# Antibody substitutions against a TfoX/Sxy family protein

The target is a TfoX/Sxy family protein from Saprospirales, possibly a single domain of it.

Target sequence: MKENDAILAERIGDALMSKNIGYDHKRMFGGHCFMVDDKMLMGTYQGGLMVRVDPDTMDDLLKKKGVKPMIHGGKTMKAFLMVEAGLVVGDSDLEFWIDRCMDFNPRAKSSKK

Starting Fv, with heavy (HC) and light (LC) chains each numbered sequentially: VH: QVQLQQSGPGLVKPSGTLSLTCAVSGASVGSGGRWSWVRQSPGRGLEWIGGIFANGKTNYSPSLKSRVTMSVDQPKNQFSLHLTSVTAADTAVYYCARLSVIRSYWGQGTLVTVSS VL: DIQLTQSPSSLSVSVGDRVTITCRASQAISNNLAWYQQKPGKAPKLLLYALSTLASGVPSRFSGSGSGTDFTLTISSLQPEDFATYYCQHYSGGLFFGGGTKVEIK

Structure prediction before any mutation:
Amino acid sequence: MKENDAILAERIGDALMSKNIGYDHKRMFGGHCFMVDDKMLMGTYQGGLMVRVDPDTMDDLLKKKGVKPMIHGGKTMKAFLMVEAGLVVGDSDLEFWIDRCMDFNPRAKSSKK
Amino acid sequence: QVQLQQSGPGLVKPSGTLSLTCAVSGASVGSGGRWSWVRQSPGRGLEWIGGIFANGKTNYSPSLKSRVTMSVDQPKNQFSLHLTSVTAADTAVYYCARLSVIRSYWGQGTLVTVSS
Amino acid sequence: DIQLTQSPSSLSVSVGDRVTITCRASQAISNNLAWYQQKPGKAPKLLLYALSTLASGVPSRFSGSGSGTDFTLTISSLQPEDFATYYCQHYSGGLFFGGGTKVEIK
């Protein structure tokens, strides 16, 4: 596990705890995934932040430098973006992404489908 | 490498206040995360006291919440524990710790004895 | 509050033995479960997190399993350096430790 993934996973877990958001921590996609209401909320992927966001907002979010579609196993993962670690250095930057993920989570498809 | 160094008195009188400070090196207390205190006694094992985030938010153990306060001093890169109205039951080894979802870093431990 | 009850509280074993330690939660919990090892005079050391994931540098003879209320730490072939006290921990909002299991030489 790369040092960046470990640091970012620590920050995600602590940020969710500080907001009283219950989560289940799982190892998926070679990283750390944080599940809320049995739905993937966000996590780490290949040294960056992995986020699940409303598809209707993705075009605008992709305009940010350092935001890219998440590609896993050669396939673009629908509703998922990868955010470079440099974009989430500060806690307020991480909270921005948590807020985007929490906004979508009620409408996201459950992983237990 | 993250290191946690504790300081504070090891003897506290009954009804007094236990005060400990943890100095952090190799990381910033302001970079995020929860900075915790844990204590350990023969009769209780490990007991999480609580933690504090860089933004000043705190999580305290329900059983100790009424007597605990914590603070962060970002300029000094330190965080502190205050436990009031102590009794002999508070005699324990106290640890500061960074307890993340995948790593743990611990201070050296401080035996605090509550005795007249 | 979540209470974690470990059993046994202690056991006497020999090098090479298979060791099984259980941790029971007072209500069903997520797989946010960690195991710590502590030797006398030392701070605890993280062994496993997220139920079954080994922490960095931890030997593969350690494994974790379970779900719901019942969780298990297994040491497949005990080594001399494994004599220690082991704690389970649930991590979510607060941190909840089990009472510990002391593993002693027979």
């Amino acid at each position: 596990m790369k040092e960046n993934d470990a640091i970012l996973a620590e920050r995600i877990g602590d940020a969710l705890m500080s907001k009283n958001i219950g989560y289940d921590h799982k190892r998926m996609f070679g990283g750390h995934c944080f599940m809320v209401d049995d739905k993937m909320l966000m996590g780490t992927y290949q040294g960056g932040l992995m986020v699940r966001v409303d598809p209707d907002t993705m075009d605008d979010l992709l305009k940010k430098k350092g935001v890219k579609p998440m590609i896993h196993g050669g396939k673009t993962m629908k509703a998922f973006l990868m955010v470079e670690a440099g974009l989430v250095v500060g806690d307020s930057d991480l909270e921005f992404w948590i807020d985007r993920c929490m906004d979508f989570n009620p409408r996201a498809k459950s992983s237990k489908k | 490498q993250v290191q946690l160094q504790q300081s504070g008195p090891g003897l506290v009188k009954p009804s007094g206040t236990l005060s400990l400070t943890c100095a952090v090196s190799g990381a910033s207390v302001g970079s995020g995360g929860r900075w915790s205190w844990v204590r350990q006694s023969p009769g209780r094992g490990l007991e999480w006291i609580g933690g504090i985030f860089a933004n000043g938010k705190t999580n305290y153990s329900p059983s100790l919440k009424s007597r605990v306060t914590m603070s962060v001093d970002q300029p000094k890169n330190q965080f502190s524990l205050h436990l009031t109205s102590v009794t002999a039951a508070d005699t324990a080894v106290y640890y500061c710790a960074r307890l993340s979802v995948i790593r743990s870093y611990w201070g050296q431990g401080t035996l605090v004895t509550v005795s007249s | 509050d979540i209470q974690l009850t470990q059993s046994p509280s202690s056991l006497s074993v020999s090098v090479g033995d298979r060791v099984t330690i259980t941790c029971r939660a007072s209500q069903a919990i997520s797989n946010n479960l960690a195991w710590y090892q502590q030797k006398p005079g030392k701070a605890p050391k993280l062994l496993l997190y997220a139920l079954s994931t080994l922490a960095s540098g931890v030997p593969s003879r350690f494994s974790g399993s379970g779900s719901g209320t019942d969780f298990t730490l297994t040491i497949s072939s005990l080594q001399p350096e494994d004599f220690a006290t082991y704690y389970c921990q649930h991590y979510s909002g607060g941190l909840f430790f089990g009472g510990g299991t002391k593993v002693e030489i027979k």

Everything said here about structures and binding comes from computational prediction, with nothing measured.

## The target helix and adjoining loop

Trial 1, LC G93→L, is predicted to strengthen binding greatly. Glycine at this CDR-L3 position only grazes target M17, whereas leucine rests against both M17 and N20, where a helix gives way to a loop. The added nonpolar surface probably fills unused space. This variant becomes the incumbent, the best design so far and the base for the next trial.

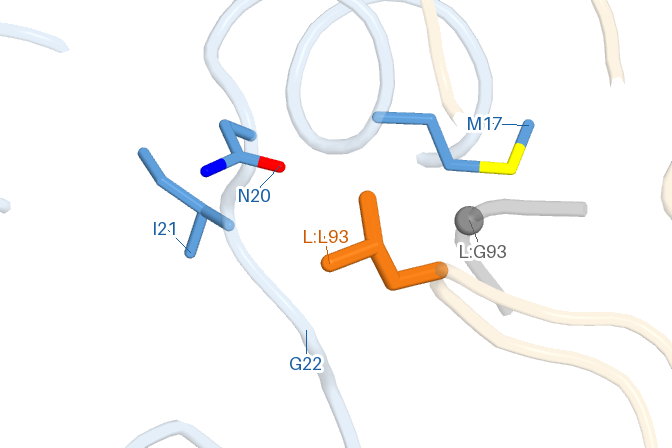
LC G93→L beside target M17, N20, I21 and G22, with the old side chain gray, the new one orange and target residues blue. Dashes in these pictures mark polar contacts in a single prediction; the description keeps to bonds found in a majority of the models.

Trial 2 makes HC S100→K in CDR-H3, and predicted binding strengthens. Serine hydrogen-bonds to target E10; lysine still lies against that residue but forms a salt bridge with it. A positive charge plausibly suits this acidic helix face. K100 joins the incumbent.

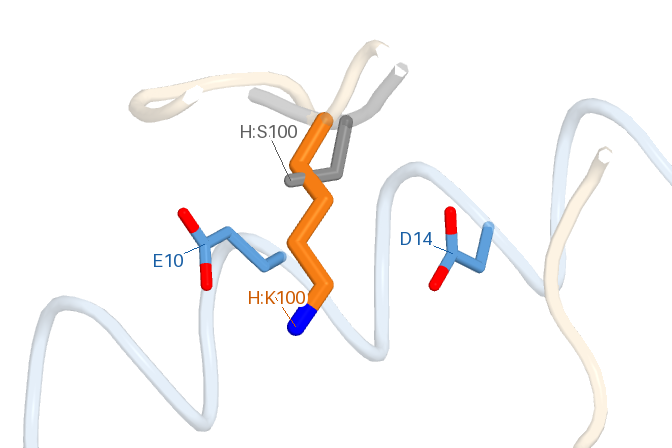
HC S100→K with target E10 and D14.

In trial 3, HC F53→L is predicted to weaken binding sharply. The CDR-H2 phenylalanine covers target M17 and S18, while leucine reaches only S18, and HC K57 loses its close fit against S18. The smaller side chain seems to cover the helix less well, and F53 stays.

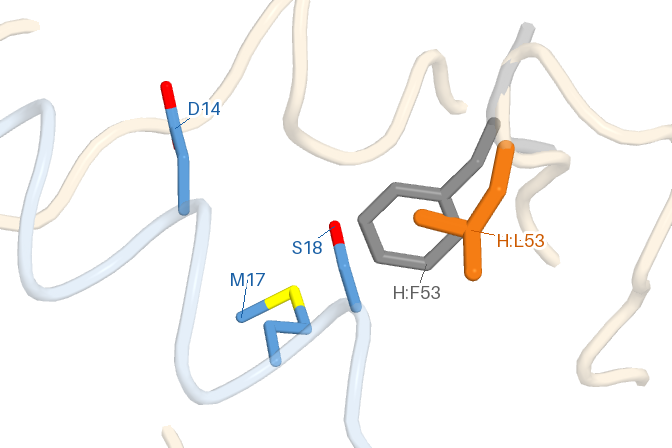
HC F53→L with target D14, M17 and S18.

With LC S92→G, trial 4 is predicted to strengthen binding. Serine hardly meets target M17, and glycine only brushes M17 and Y23, so direct contacts explain little. Glycine may let CDR-L3 settle more comfortably, and LC N31 now leans on target D24. The incumbent takes G92.

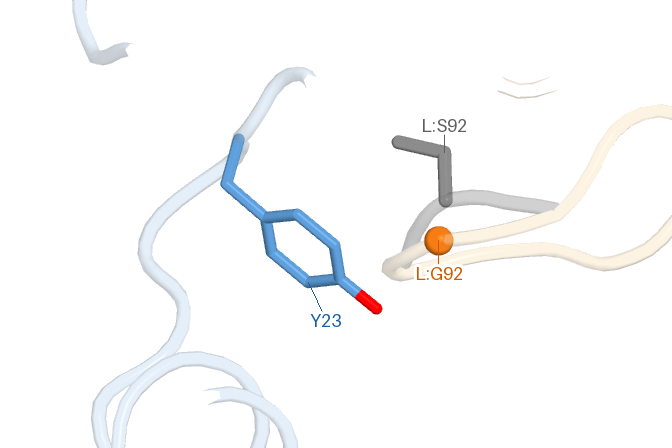
LC S92→G near target Y23.

Trial 5 applies HC F53→L to this updated incumbent and is predicted to weaken binding. Leucine now touches both target M17 and S18, as phenylalanine does, although LC N31 loses a hydrogen bond to target D24. Reaching the same residues may be no substitute for a broad aromatic face. F53 remains.

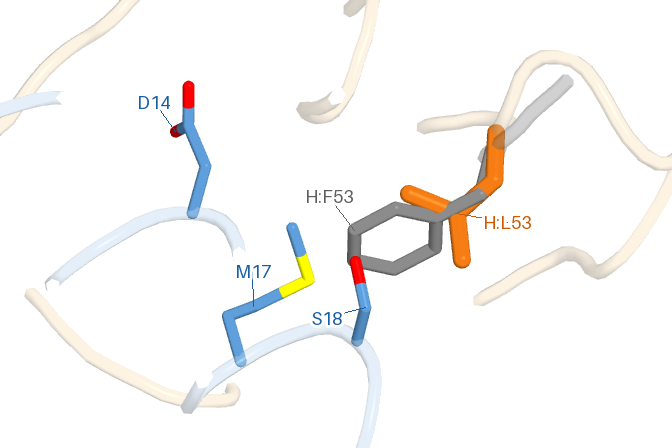
HC F53→L in the G92 background, with target D14, M17 and S18.

HC G32→P, in trial 6, leaves predicted binding essentially unchanged. The CDR-H1 glycine skims target D14, S18 and D91. Proline sits against D91, and the HC G33 backbone gains a hydrogen bond to S18. These new contacts bring no net benefit, so the incumbent stands.

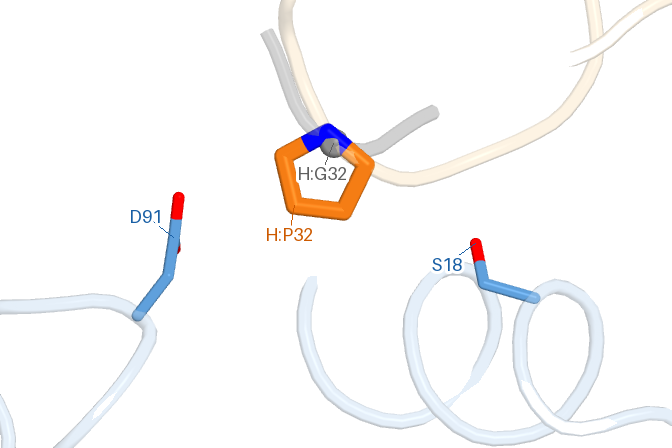
HC G32→P with target S18 and D91.

Trial 7 tests LC L93→F, which is predicted to weaken binding. In the incumbent, leucine nestles among target M17, N20, I21 and G22; phenylalanine keeps only N20. A rigid ring probably fits this corner less well than a branched chain, and it is not adopted.

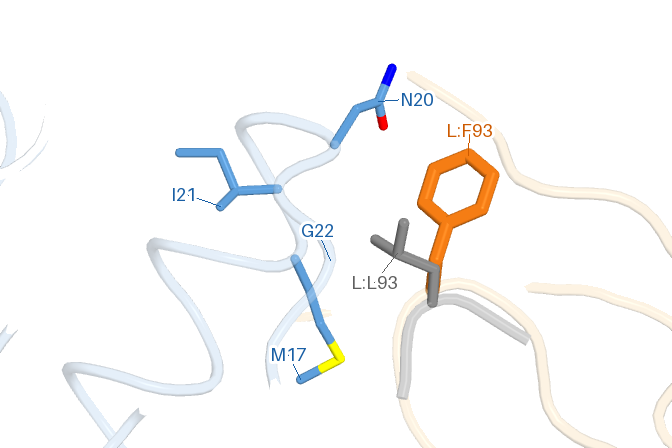
LC L93→F with target M17, N20, I21 and G22.

## The target strands and neighboring loop

For trial 8, LC Y49→Q, the prediction is weaker binding. This framework tyrosine lies against target H25 and H32, both on strands, whereas glutamine scarcely reaches H25. LC N31 also loses its side-chain hold on target D24. A flexible polar group appears to replace the ring poorly, so Y49 stays.

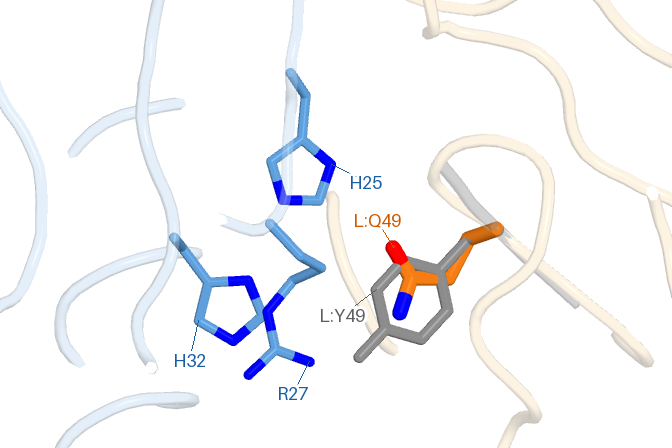
LC Y49→Q with target H25, R27 and H32.

Trial 9, LC L93→Y, is predicted to weaken binding. Like phenylalanine, tyrosine retains target N20 but gives up M17, I21 and G22. The shared pattern suggests that shape is the difficulty and that a hydroxyl does not remedy it. Leucine is retained.

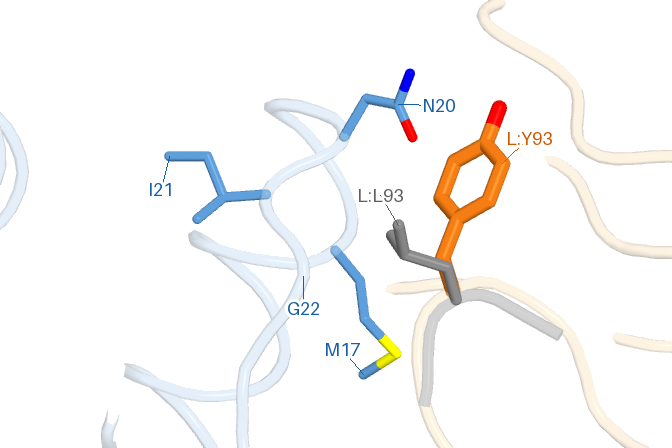
LC L93→Y with target M17, N20, I21 and G22.

Trial 10 combines LC S30→N/N32→S/L95→V and is predicted to strengthen binding. In CDR-L1, position 30 moves its hydrogen bond from target D24 to D38. S32 gives up asparagine's bond to the target Y23 backbone, keeps the bonds involving the backbone at target D24 and H25, and adds a side-chain hydrogen bond to D24. Neither residue at CDR-L3 position 95 engages the target consistently. The rearranged polar network may be responsible, but no substitution can be credited alone. All three enter the incumbent.

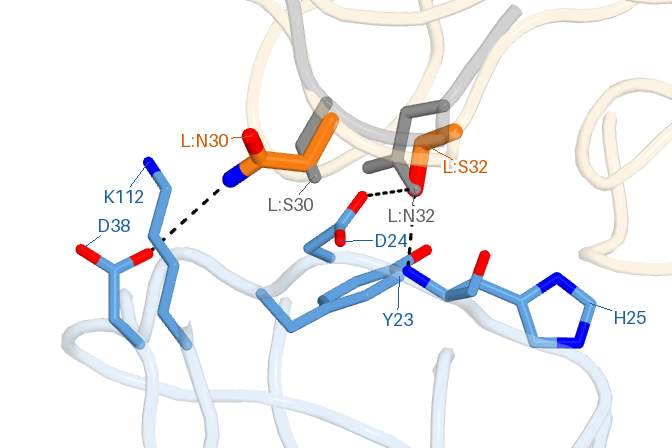
LC S30→N/N32→S with target Y23, D24, H25, D38 and K112.

In trial 11, HC R103→K/LC G92→W/LC L93→S is predicted to weaken binding severely. The variant cannot be placed reliably on the target, so its contacts are unknown. In the incumbent, HC R103 forms salt bridges with target E3 and E10, and LC L93 meets M17, N20 and G22. Crowding by tryptophan or loss of the leucine could matter, but both are conjecture. The incumbent is kept.

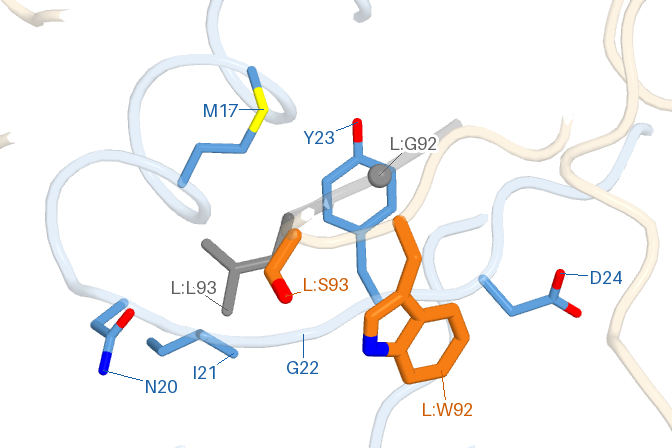
LC G92→W/L93→S, with the variant laid onto the earlier design's pose, near target M17, N20, I21, G22, Y23 and D24.

## The acidic helix face

Trial 12, HC R98→Q, has little effect on predicted binding. The CDR-H3 arginine forms a salt bridge with target D14, while glutamine finds no lasting partner. HC K100 switches its salt bridge from target E10 to D14, which may compensate. The incumbent keeps R98.

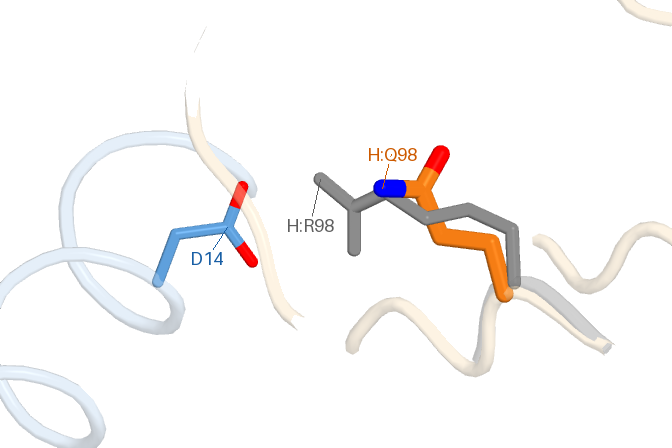
HC R98→Q with target D14.

HC R103→I, in trial 13, is predicted to weaken binding. Arginine pairs with target E3 and E10 and adds a backbone hydrogen bond at E10; isoleucine makes only glancing contact with E10. A short, uncharged side chain presumably leaves this acidic patch poorly matched, and R103 stays.

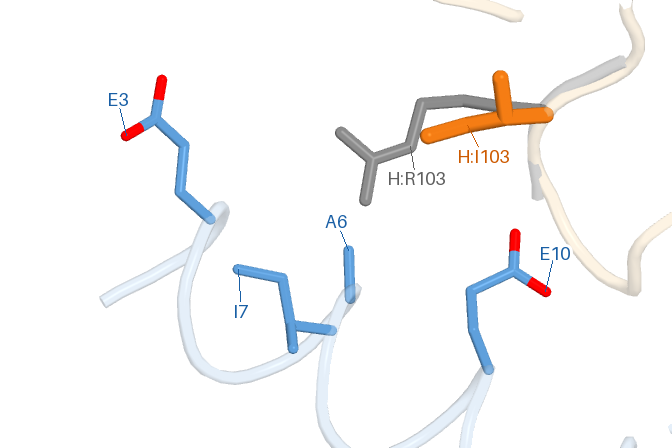
HC R103→I with target E3, A6, I7 and E10.

## Across helix and strands

Trial 14 introduces HC G33→F/HC I102→L/LC Y49→E, and predicted binding weakens. In CDR-H1, F33 reaches target E10 and R11, where glycine only skirted D14. In CDR-H3, L102 keeps target A6 but loses isoleucine's contacts with E10 and H32. LC E49 holds target H25 but not H32, and the salt bridge from HC R98 to target D14 disappears. The losses seem to outweigh the gains, though their shares cannot be separated. None of the substitutions is kept.

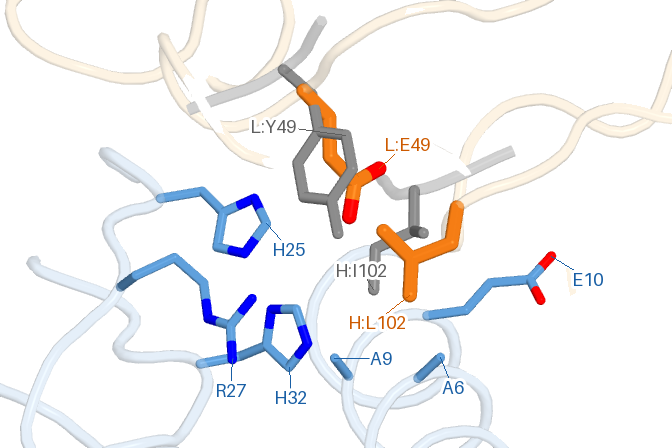
HC I102→L/LC Y49→E with target A6, A9, E10, H25, R27 and H32.

Trial 15, HC G33→T/LC Y91→K/LC L93→E, is predicted to weaken binding greatly. T33 gains a hydrogen bond to target D14. However, the CDR-L3 tyrosine both rests on and hydrogen-bonds to target H25, and K91 does neither. E93 keeps target N20 but loses M17 and G22. The disrupted CDR-L3 contacts are a plausible cause, though neither substitution is isolated. The incumbent stands.

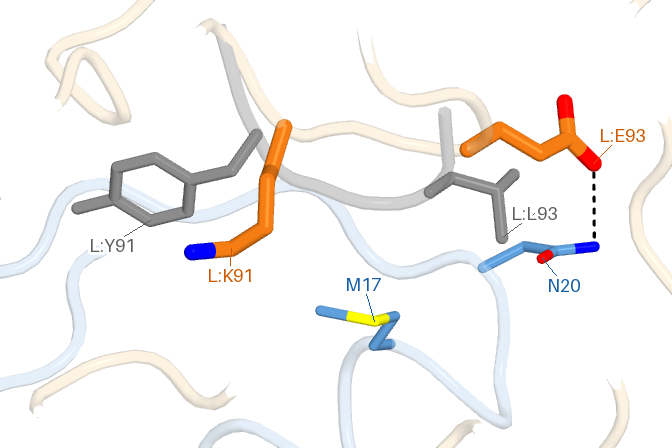
LC Y91→K/L93→E near target M17 and N20, with the old binder laid onto the new pose.

With LC Y49→L in trial 16, predicted binding stays about level. Leucine loses target H32 and only brushes H25, much as glutamine did, so these contacts do not explain the different outcomes. Nonpolar character may matter more here than the ring itself, although the two trials use different incumbents. Y49 is retained.

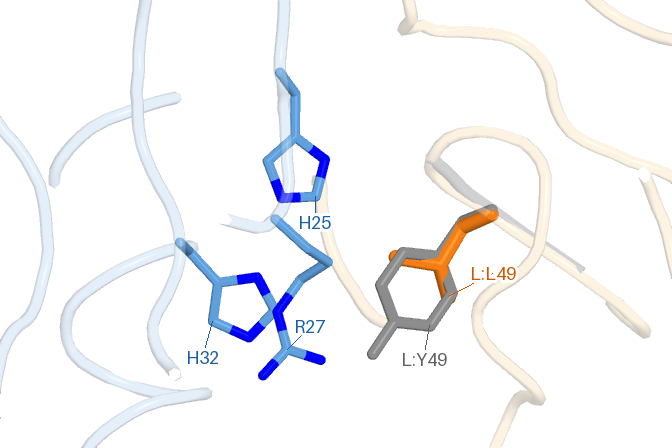
LC Y49→L with target H25, R27 and H32.

Trial 17 makes HC F53→L/HC K100→S/LC N30→S and is predicted to weaken binding markedly. L53 loses target M17, S100 trades the salt bridge with target E10 for a hydrogen bond, and S30 returns from target D38 to D24. The result agrees with the earlier single substitutions at HC 53 and 100, but says little about LC 30 alone. The incumbent is unchanged.

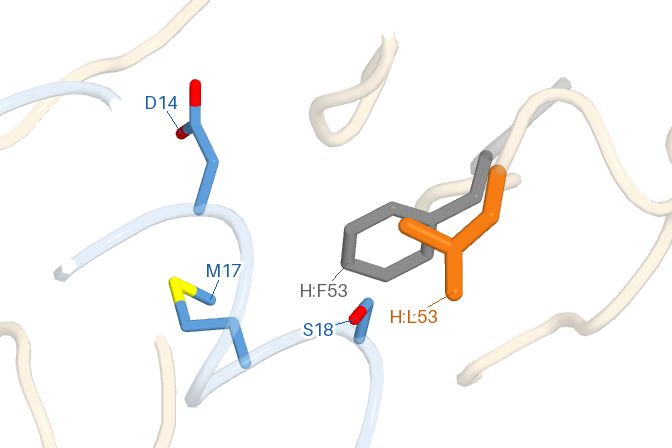
HC F53→L, one of this trial's substitutions, with target D14, M17 and S18.

## The whole interface

The best design is the incumbent from trial 10, carrying HC S100→K and LC S30→N/N32→S/S92→G/G93→L/L95→V. It is predicted to bind far more strongly than the starting Fv, and its interface is modeled with confidence.

Final sequence: VH: QVQLQQSGPGLVKPSGTLSLTCAVSGASVGSGGRWSWVRQSPGRGLEWIGGIFANGKTNYSPSLKSRVTMSVDQPKNQFSLHLTSVTAADTAVYYCARLKVIRSYWGQGTLVTVSS VL: DIQLTQSPSSLSVSVGDRVTITCRASQAINNSLAWYQQKPGKAPKLLLYALSTLASGVPSRFSGSGSGTDFTLTISSLQPEDFATYYCQHYGLGVFFGGGTKVEIK

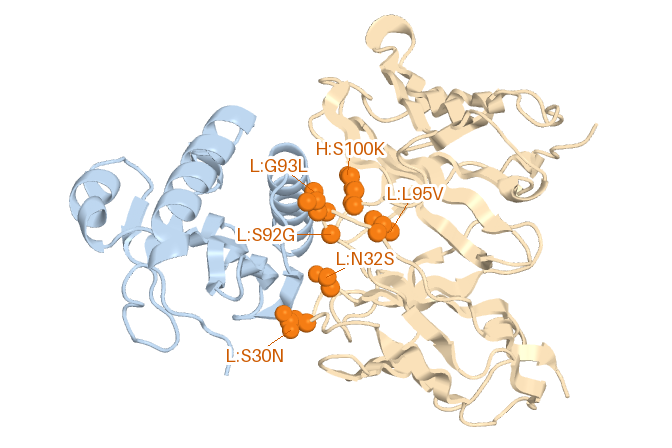
The whole final complex, with the target pale blue, the binder pale orange and side chains that differ from the start as orange spheres.

Along the helix face bearing target E3, E10 and D14, the predictions favor long, positively charged side chains, particularly HC K100 and R103. HC R98 is more dispensable, perhaps because K100 can take over its partner. Around target M17 and S18, they favor aromatic HC F53, with branched LC L93 against the adjoining loop and glycine beside it at LC 92.

At the strands, the favored design offers small polar CDR-L1 residues to target D24, the H25 backbone and nearby D38. LC Y91 and Y49 meet target H25, while HC V101 and I102 supply nonpolar contact with target F34 and H32, respectively. Only Y49 among these is varied alone, and it tolerates leucine.

The predictions argue against shrinking HC F53 to leucine, replacing HC R103 with a nonpolar residue, placing aromatic rings at LC 93 or putting glutamine at LC 49. They reward matching charge and shape, and an extra contact alone does not ensure a gain.